# Side-chain edits in a minibinder against a *Hadrurus spadix* cystatin

This site on the cystatin of *Hadrurus spadix* posed a problem of mixed chemistry. A helix rich in leucine and isoleucine lay beside strands and loops where valines and aromatic rings mingled with lysine and glutamate. A binder had to cover the nonpolar surface while leaving charged groups and exposed backbone either solvated or paired.

Target sequence: MAKITLLLSLIVSISATGEWEQMCKDCKETKKLAVYSTKHISFASNSIFHSKLIEILDAKKQVVAGFNYELIINIGTTVCRKNNTSFEEAQNCSLQTSGYFLTCVANVWERLWLLSTEVTEFRCSPIAYLRMFERD

Starting minibinder, 87 residues: SPRKAAVKLLKSFSIDELKFAIDLLKYLLRVLIRILTSLEEKLDDQDDPDSEKAKKLREKIEIIENLIGATQWVLSKAKEIYQEKSQ

Modelled complex:
Amino acid sequence: MAKITLLLSLIVSISATGEWEQMCKDCKETKKLAVYSTKHISFASNSIFHSKLIEILDAKKQVVAGFNYELIINIGTTVCRKNNTSFEEAQNCSLQTSGYFLTCVANVWERLWLLSTEVTEFRCSPIAYLRMFERD
Amino acid sequence: SPRKAAVKLLKSFSIDELKFAIDLLKYLLRVLIRILTSLEEKLDDQDDPDSEKAKKLREKIEIIENLIGATQWVLSKAKEIYQEKSQ
């Protein structure tokens, strides 16, 4: 009982903050969100070719009304066409040799009680400035 | 930090205590969602969206939404810890 009462009081305290928490880049939750964001960006593009996820550069999670996620991902254009390949299959396709990479920042809002996941905003830049990538 | 304290507390739970906490958190989540639905219905019934009553309803809705988010976050952590202890 004392442990449960303390847990409930901590829930109230957590609800009063909008702090961002770093996410593990290799974790299943992070990978799932990154693939989901890549799918949204791929279908929103004018390209006849699917994009695929190359790398998760950063991810963070914020407790608000539900969860806000912000992901920074690298994606690339594959050789697989949207008209004859599913997005899921395209994640195993080769990247185009003449294509370029995009670095995208995607915001995702998840409200599990509504079974709602939505990419609320994304922005992509060709040949993204990634200090850590460039210096390594 | 309250998030770090909650994880530390959950790690102190036995497997049986975690099962109970998880079930309680699921129940709490259902209750909060019913409260939210009721508040949203009351807000939808307001004739003037800028009235003081409408503003107070939106404030309550935000509080309940934040409690739902916090409850889901703690529930997620409790499930992770339960899986770790069950290995």

All structures and outcomes described here were predicted by a model, and none was measured experimentally. A script chose the edits, and each variant was built from and compared with the reference, the best design up to that point. Residues belong to the binder unless marked as the target's.

## L9->R + I33->M

The pair L9->R + I33->M was computed to be unfavorable and was not kept. In the starting design, L9 on helix 1 rested against target K3, L6 and L7, and I33 on helix 2 met target W113. The variant could not be placed reliably, so its contacts were unknown. Arginine plausibly suited a patch of leucines and lysine poorly, but the edits were not tested separately.

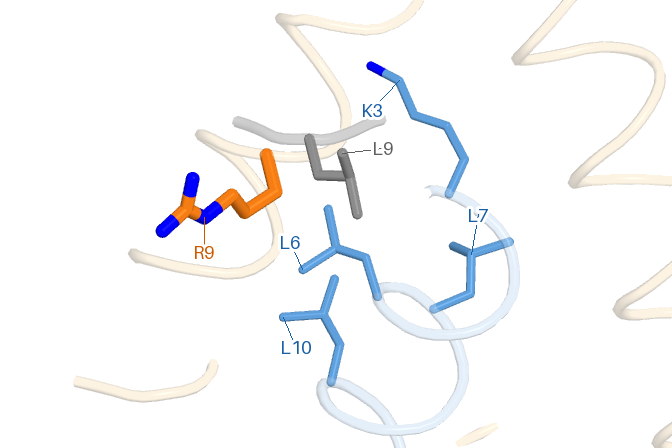
L9->R beside target K3, L6, L7 and L10, with the old side chain gray, the new one orange and target residues blue. Throughout, dashed lines are the polar contacts of just the one model drawn; the discussion ignores those that don't recur across predictions.

## R3->M

Predicted affinity increased with R3->M, and this variant became the reference. On helix 1, arginine had touched target I14 and V63, hydrogen-bonded to target T17 and formed a salt bridge with target E19. Methionine kept the nonpolar contacts and lay against target E19, which now made a backbone-mediated hydrogen bond with it and also bonded to binder S1. An uncharged chain probably cost less to bury here, outweighing the lost salt bridge.

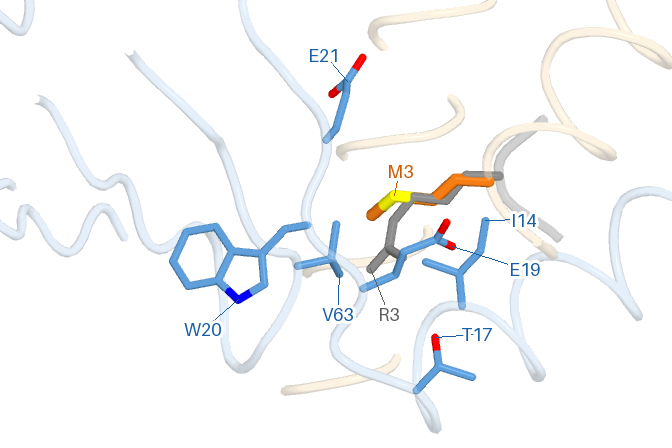
R3->M among target I14, T17, E19 and V63.

## F20->W + K77->E

The variant F20->W + K77->E lowered predicted affinity and was discarded. Tryptophan on helix 2 met target I4 as phenylalanine had, whereas glutamate on helix 3 lost the salt bridge to target E21. Binder M3 gained contact with target E21 but lost its hydrogen bond to target E19, and packing by binder Q72 and W73 diminished. Placing like charges together was a likely cause, although the larger ring may have contributed.

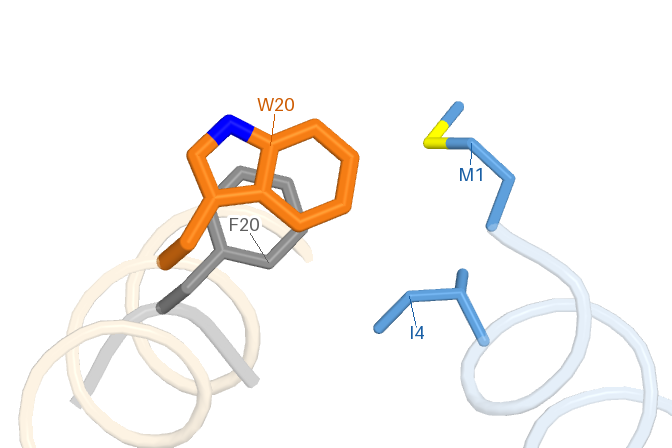
F20->W near target M1 and I4.

## F20->L + L28->Y

With F20->L + L28->Y, predicted affinity was essentially unchanged, and the reference stood. Shortening residue 20 removed its steady contact with target I4, which binder L24 now reached. Further along helix 2, tyrosine settled against target L8, which leucine had only grazed. The losses and gains in packing may have balanced.

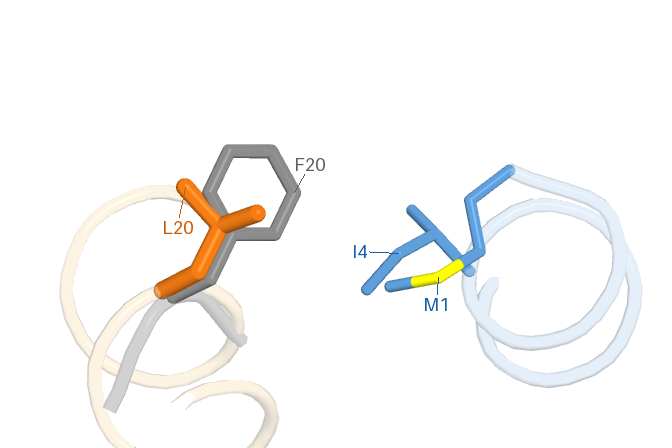
F20->L near target M1 and I4.

## Q72->I

The edit Q72->I was computed to be neutral and was not adopted. Glutamine on helix 3 lay against target F67 and L112, and isoleucine reached target W113 as well. Although a branched hydrocarbon matched this patch chemically, the added contact brought no evident benefit.

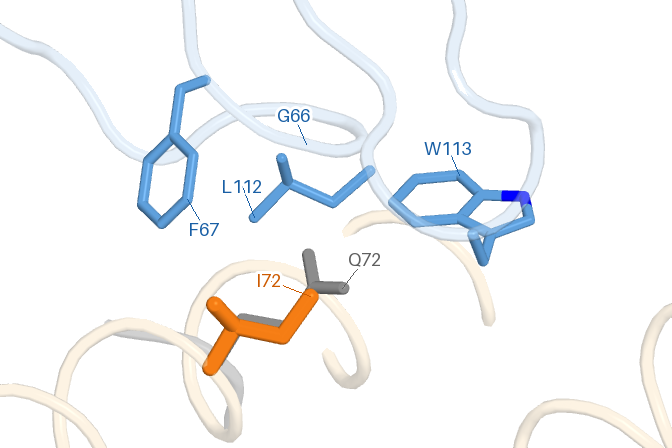
Q72->I beside target F67, L112 and W113.

## G69->S

The edit G69->S was computed to be favorable and entered the reference. Glycine on helix 3 had only skimmed target V63, V64, G66 and F67. Serine fitted against target G66 and hydrogen-bonded to its backbone. Its hydroxyl probably supplied a polar partner where there was little room, and replacing flexible glycine may also have steadied the helix.

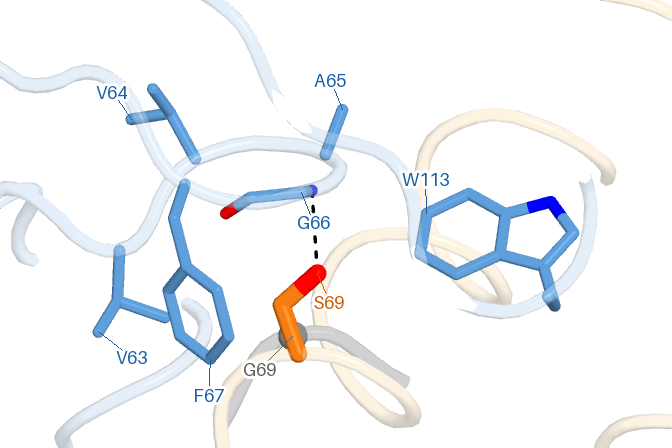
G69->S beside target V63, V64, A65, G66 and F67.

## L25->M

Predicted affinity held level after L25->M, so leucine stayed. On helix 2 it had made only marginal contact with target I11, while the longer methionine reached target L7 and I11. The fuller packing did not account for the flat result, though ordering a flexible chain may have offset it.

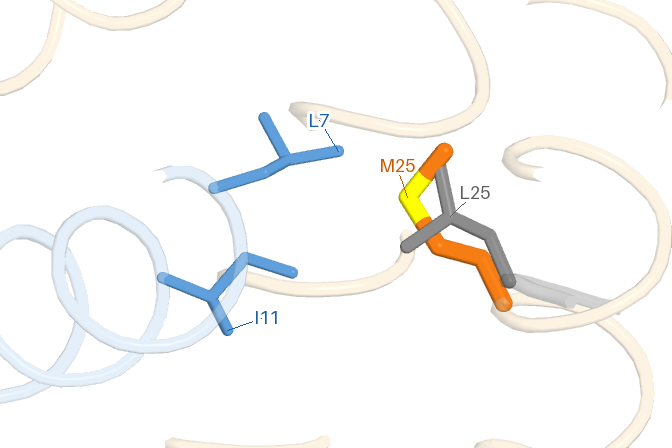
L25->M facing target L7 and I11.

## M3->H + A6->I

The combination M3->H + A6->I decreased predicted affinity sharply and was dropped. Histidine retained target I14 but lost methionine's contacts with target E19 and V63. Isoleucine kept alanine's contact with target L10 and added target I14. Nearby, binder S1 lost its bond to target E19, and binder P2 left target S13. A rigid polar ring, extra bulk at position 6, or both may have displaced the start of helix 1.

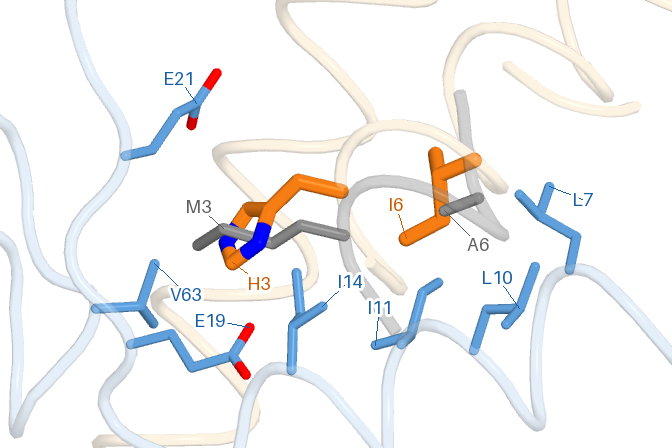
M3->H + A6->I among target L10, I14, E19 and V63.

## M3->L

The edit M3->L made little difference to predicted affinity, and methionine was retained. Leucine preserved the contacts with target I14 and E19, including the backbone hydrogen bond, but did not reach target V63. This suggested that nonpolar character mattered more here than methionine's full length.

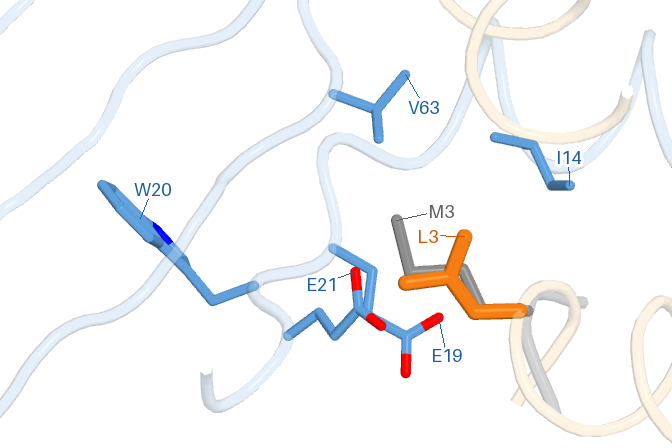
M3->L among target I14, E19 and V63.

## M3->N + V74->T

Together, M3->N + V74->T were computed to be unfavorable, and neither was kept. Asparagine still touched target I14 and E19 but lost target V63 and the backbone hydrogen bond, while binder P2 gained target T17. On helix 3, threonine met target L7 and I11 just as valine had. Both edits put polar groups against hydrocarbon, and this variant alone could not apportion the cost.

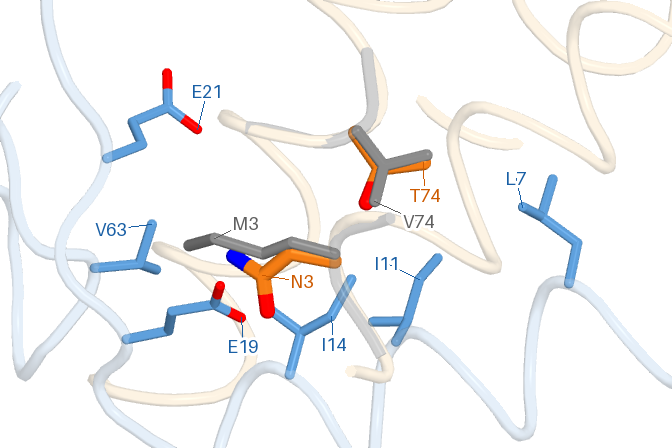
M3->N + V74->T with target L7, I11, I14, E19 and V63.

## A5->M

After A5->M, predicted affinity was about the same, and the reference was unaltered. Both alanine and methionine contacted target L10 from helix 1. The longer chain found no new partner, so a methyl group appeared sufficient.

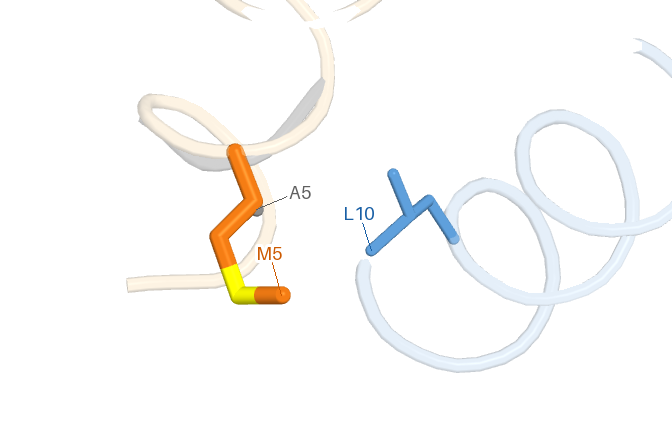
A5->M beside target L10.

## I33->L + Q72->I

The pair I33->L + Q72->I increased predicted affinity, and both edits were carried forward. Leucine maintained the contact with target W113, and I72 added that ring to glutamine's former partners, target F67 and L112. Binder S69 also gained a hydrogen bond to the backbone of target V64. Since Q72->I alone had been neutral before serine was introduced, the gain could have come from leucine or from these residues fitting together around the tryptophan.

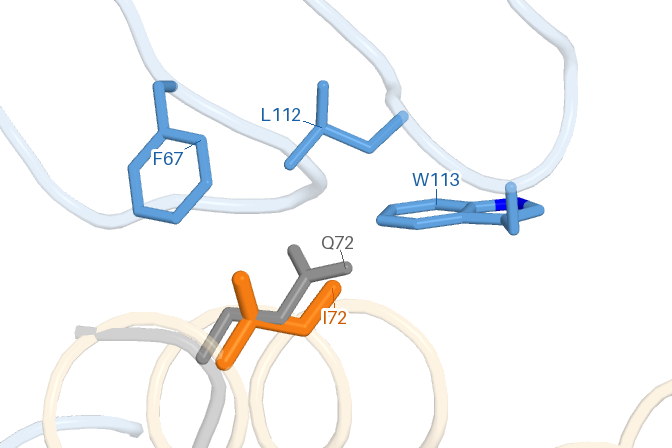
Q72->I with target F67, L112 and W113.

## K60->D + V74->T

The variant K60->D + V74->T was computed to be roughly neutral and was set aside. Position 60 on helix 3 had no persistent target contact with either charge. Threonine, similar in shape to valine, again preserved the contacts with target L7 and I11. Unless the edits compensated for each other, position 74 tolerated a hydroxyl.

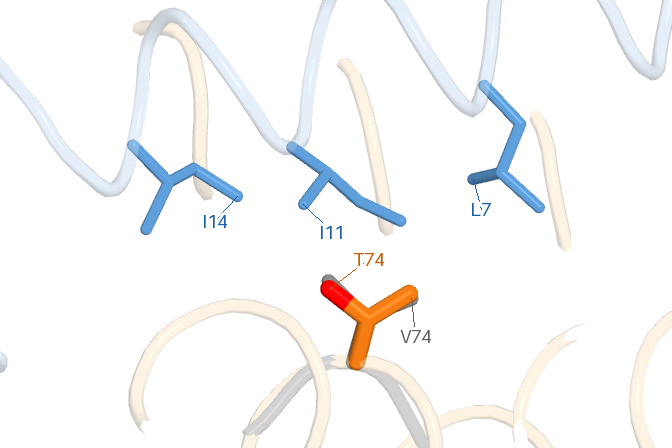
V74->T facing target L7, I11 and I14.

## M3->N

On its own, M3->N decreased predicted affinity, so methionine remained. Asparagine stayed against target I14 and E19 but gave up target E21, V63 and the backbone hydrogen bond. Binder P2 gained target T17, while binder S69 lost its bond to target V64 and binder I72 left target L112. A short polar chain seemed ill suited to position 3, which could also explain the earlier result with M3->N + V74->T.

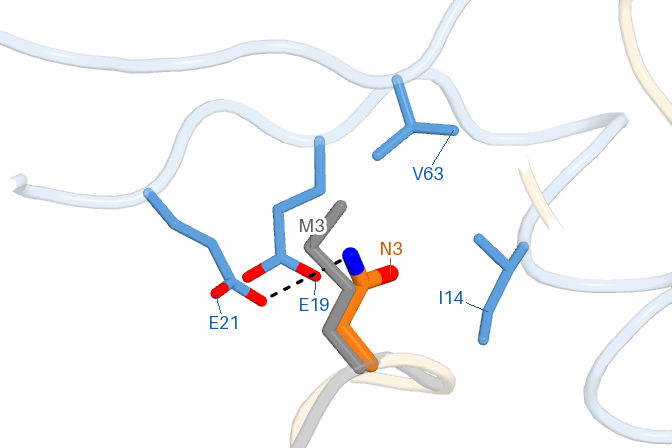
M3->N among target I14, E19, E21 and V63.

## L9->P + N66->D

The edits L9->P + N66->D were computed to be strongly unfavorable and were rejected. Proline kept only target L6, losing target K3 and L7, and binder M3, A5 and L10 also shed contacts. On helix 3, aspartate preserved the hydrogen bond to the backbone of target A65 but left target S15. Proline lacks the amide hydrogen that a helix needs, so distortion of helix 1 was plausible, though the new charge could not be excluded.

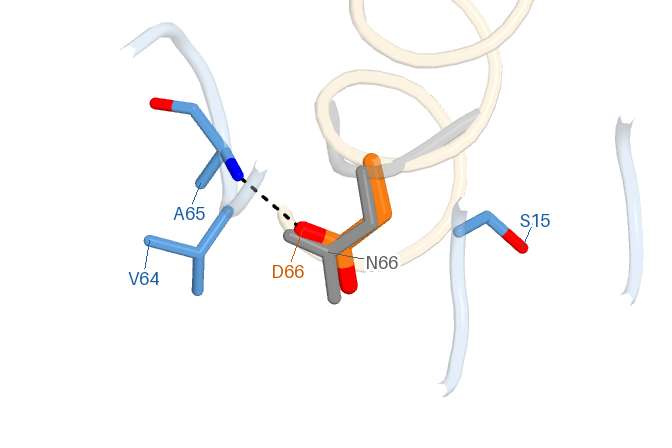
N66->D near target S15, V64 and A65.

## E62->L + S76->Q

An increase in predicted affinity followed E62->L + S76->Q, making this variant the reference. Neither helix 3 position had previously held a steady target contact. Leucine now brushed target A65 and glutamine hydrogen-bonded to target K61, although binder I72 lost target W113. Glutamine's longer reach offered the more obvious explanation, but neither edit was examined alone.

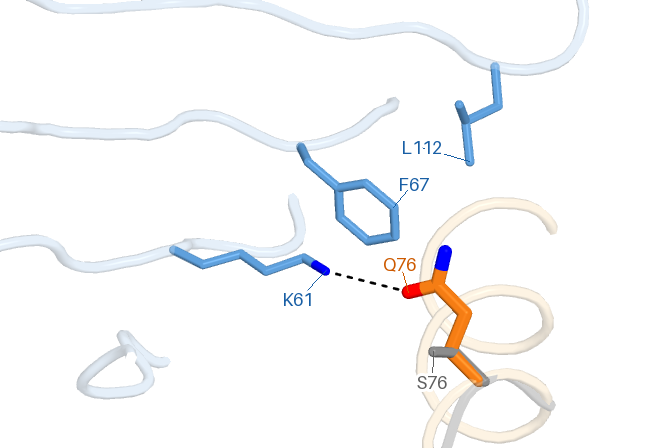
S76->Q near target K61, F67 and L112.

## E17->I + I72->S

With E17->I + I72->S, predicted affinity fell steeply, and the reference was kept. On helix 2, isoleucine replaced the salt bridge to target K3 with a glancing contact on target I4. Serine lost target L112 and scarcely reached target F67. The hydrogen bonds from binder S12 to target K3 and from binder Q76 to target K61 also disappeared. Removing a charge pair and uncovering a nonpolar patch may both have contributed.

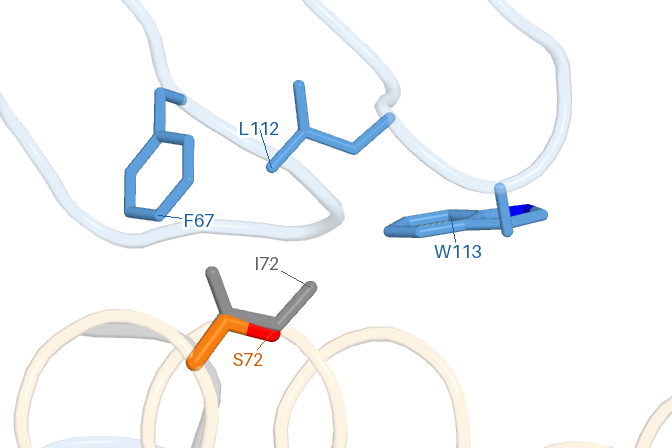
I72->S beside target F67, L112 and W113.

## R3->M + I33->L + E62->L + G69->S + Q72->I + S76->Q

The best design overall combined these retained edits. Its predicted affinity was far higher than that of the starting design, and its interface was modelled with confidence.

Final sequence: SPMKAAVKLLKSFSIDELKFAIDLLKYLLRVLLRILTSLEEKLDDQDDPDSEKAKKLREKILIIENLISATIWVLQKAKEIYQEKSQ

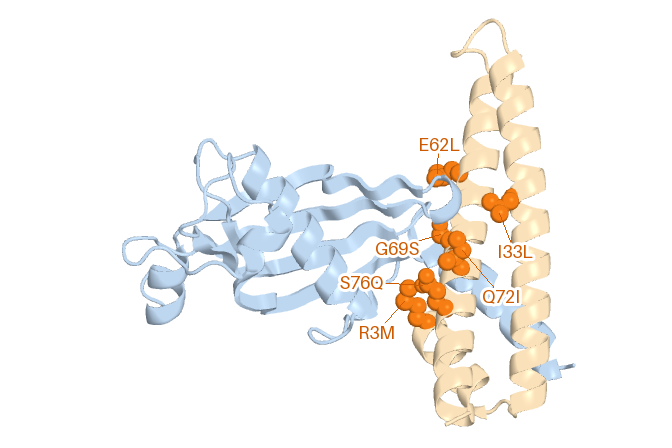
The final complex, with the target pale blue, the binder pale orange and side chains that differ from the start as orange spheres.

Along the target helix, the predictions favored a largely nonpolar face, supplied by binder L9, L10, F13, L67, A70 and V74, with W73 spanning target I14, V63 and F67. Position 3 did best with methionine or leucine against target I14, and position 69 with a small hydrogen-bonding serine against the backbone of target G66. Aliphatic L33 and I72 were favored as a pair over target F67, L112 and W113.

Around this core, the favored design paired the target's charges: binder E17 with target K3, binder K77 with target E21, and binder Q76, introduced alongside L62, with target K61. The predictions argued against arginine or asparagine at position 3. On the weaker evidence of combined edits, they also argued against breaking either salt bridge, proline or arginine at 9, serine at 72, and histidine at 3 together with bulk at 6. Longer nonpolar chains at positions 5 and 25 brought no computed advantage.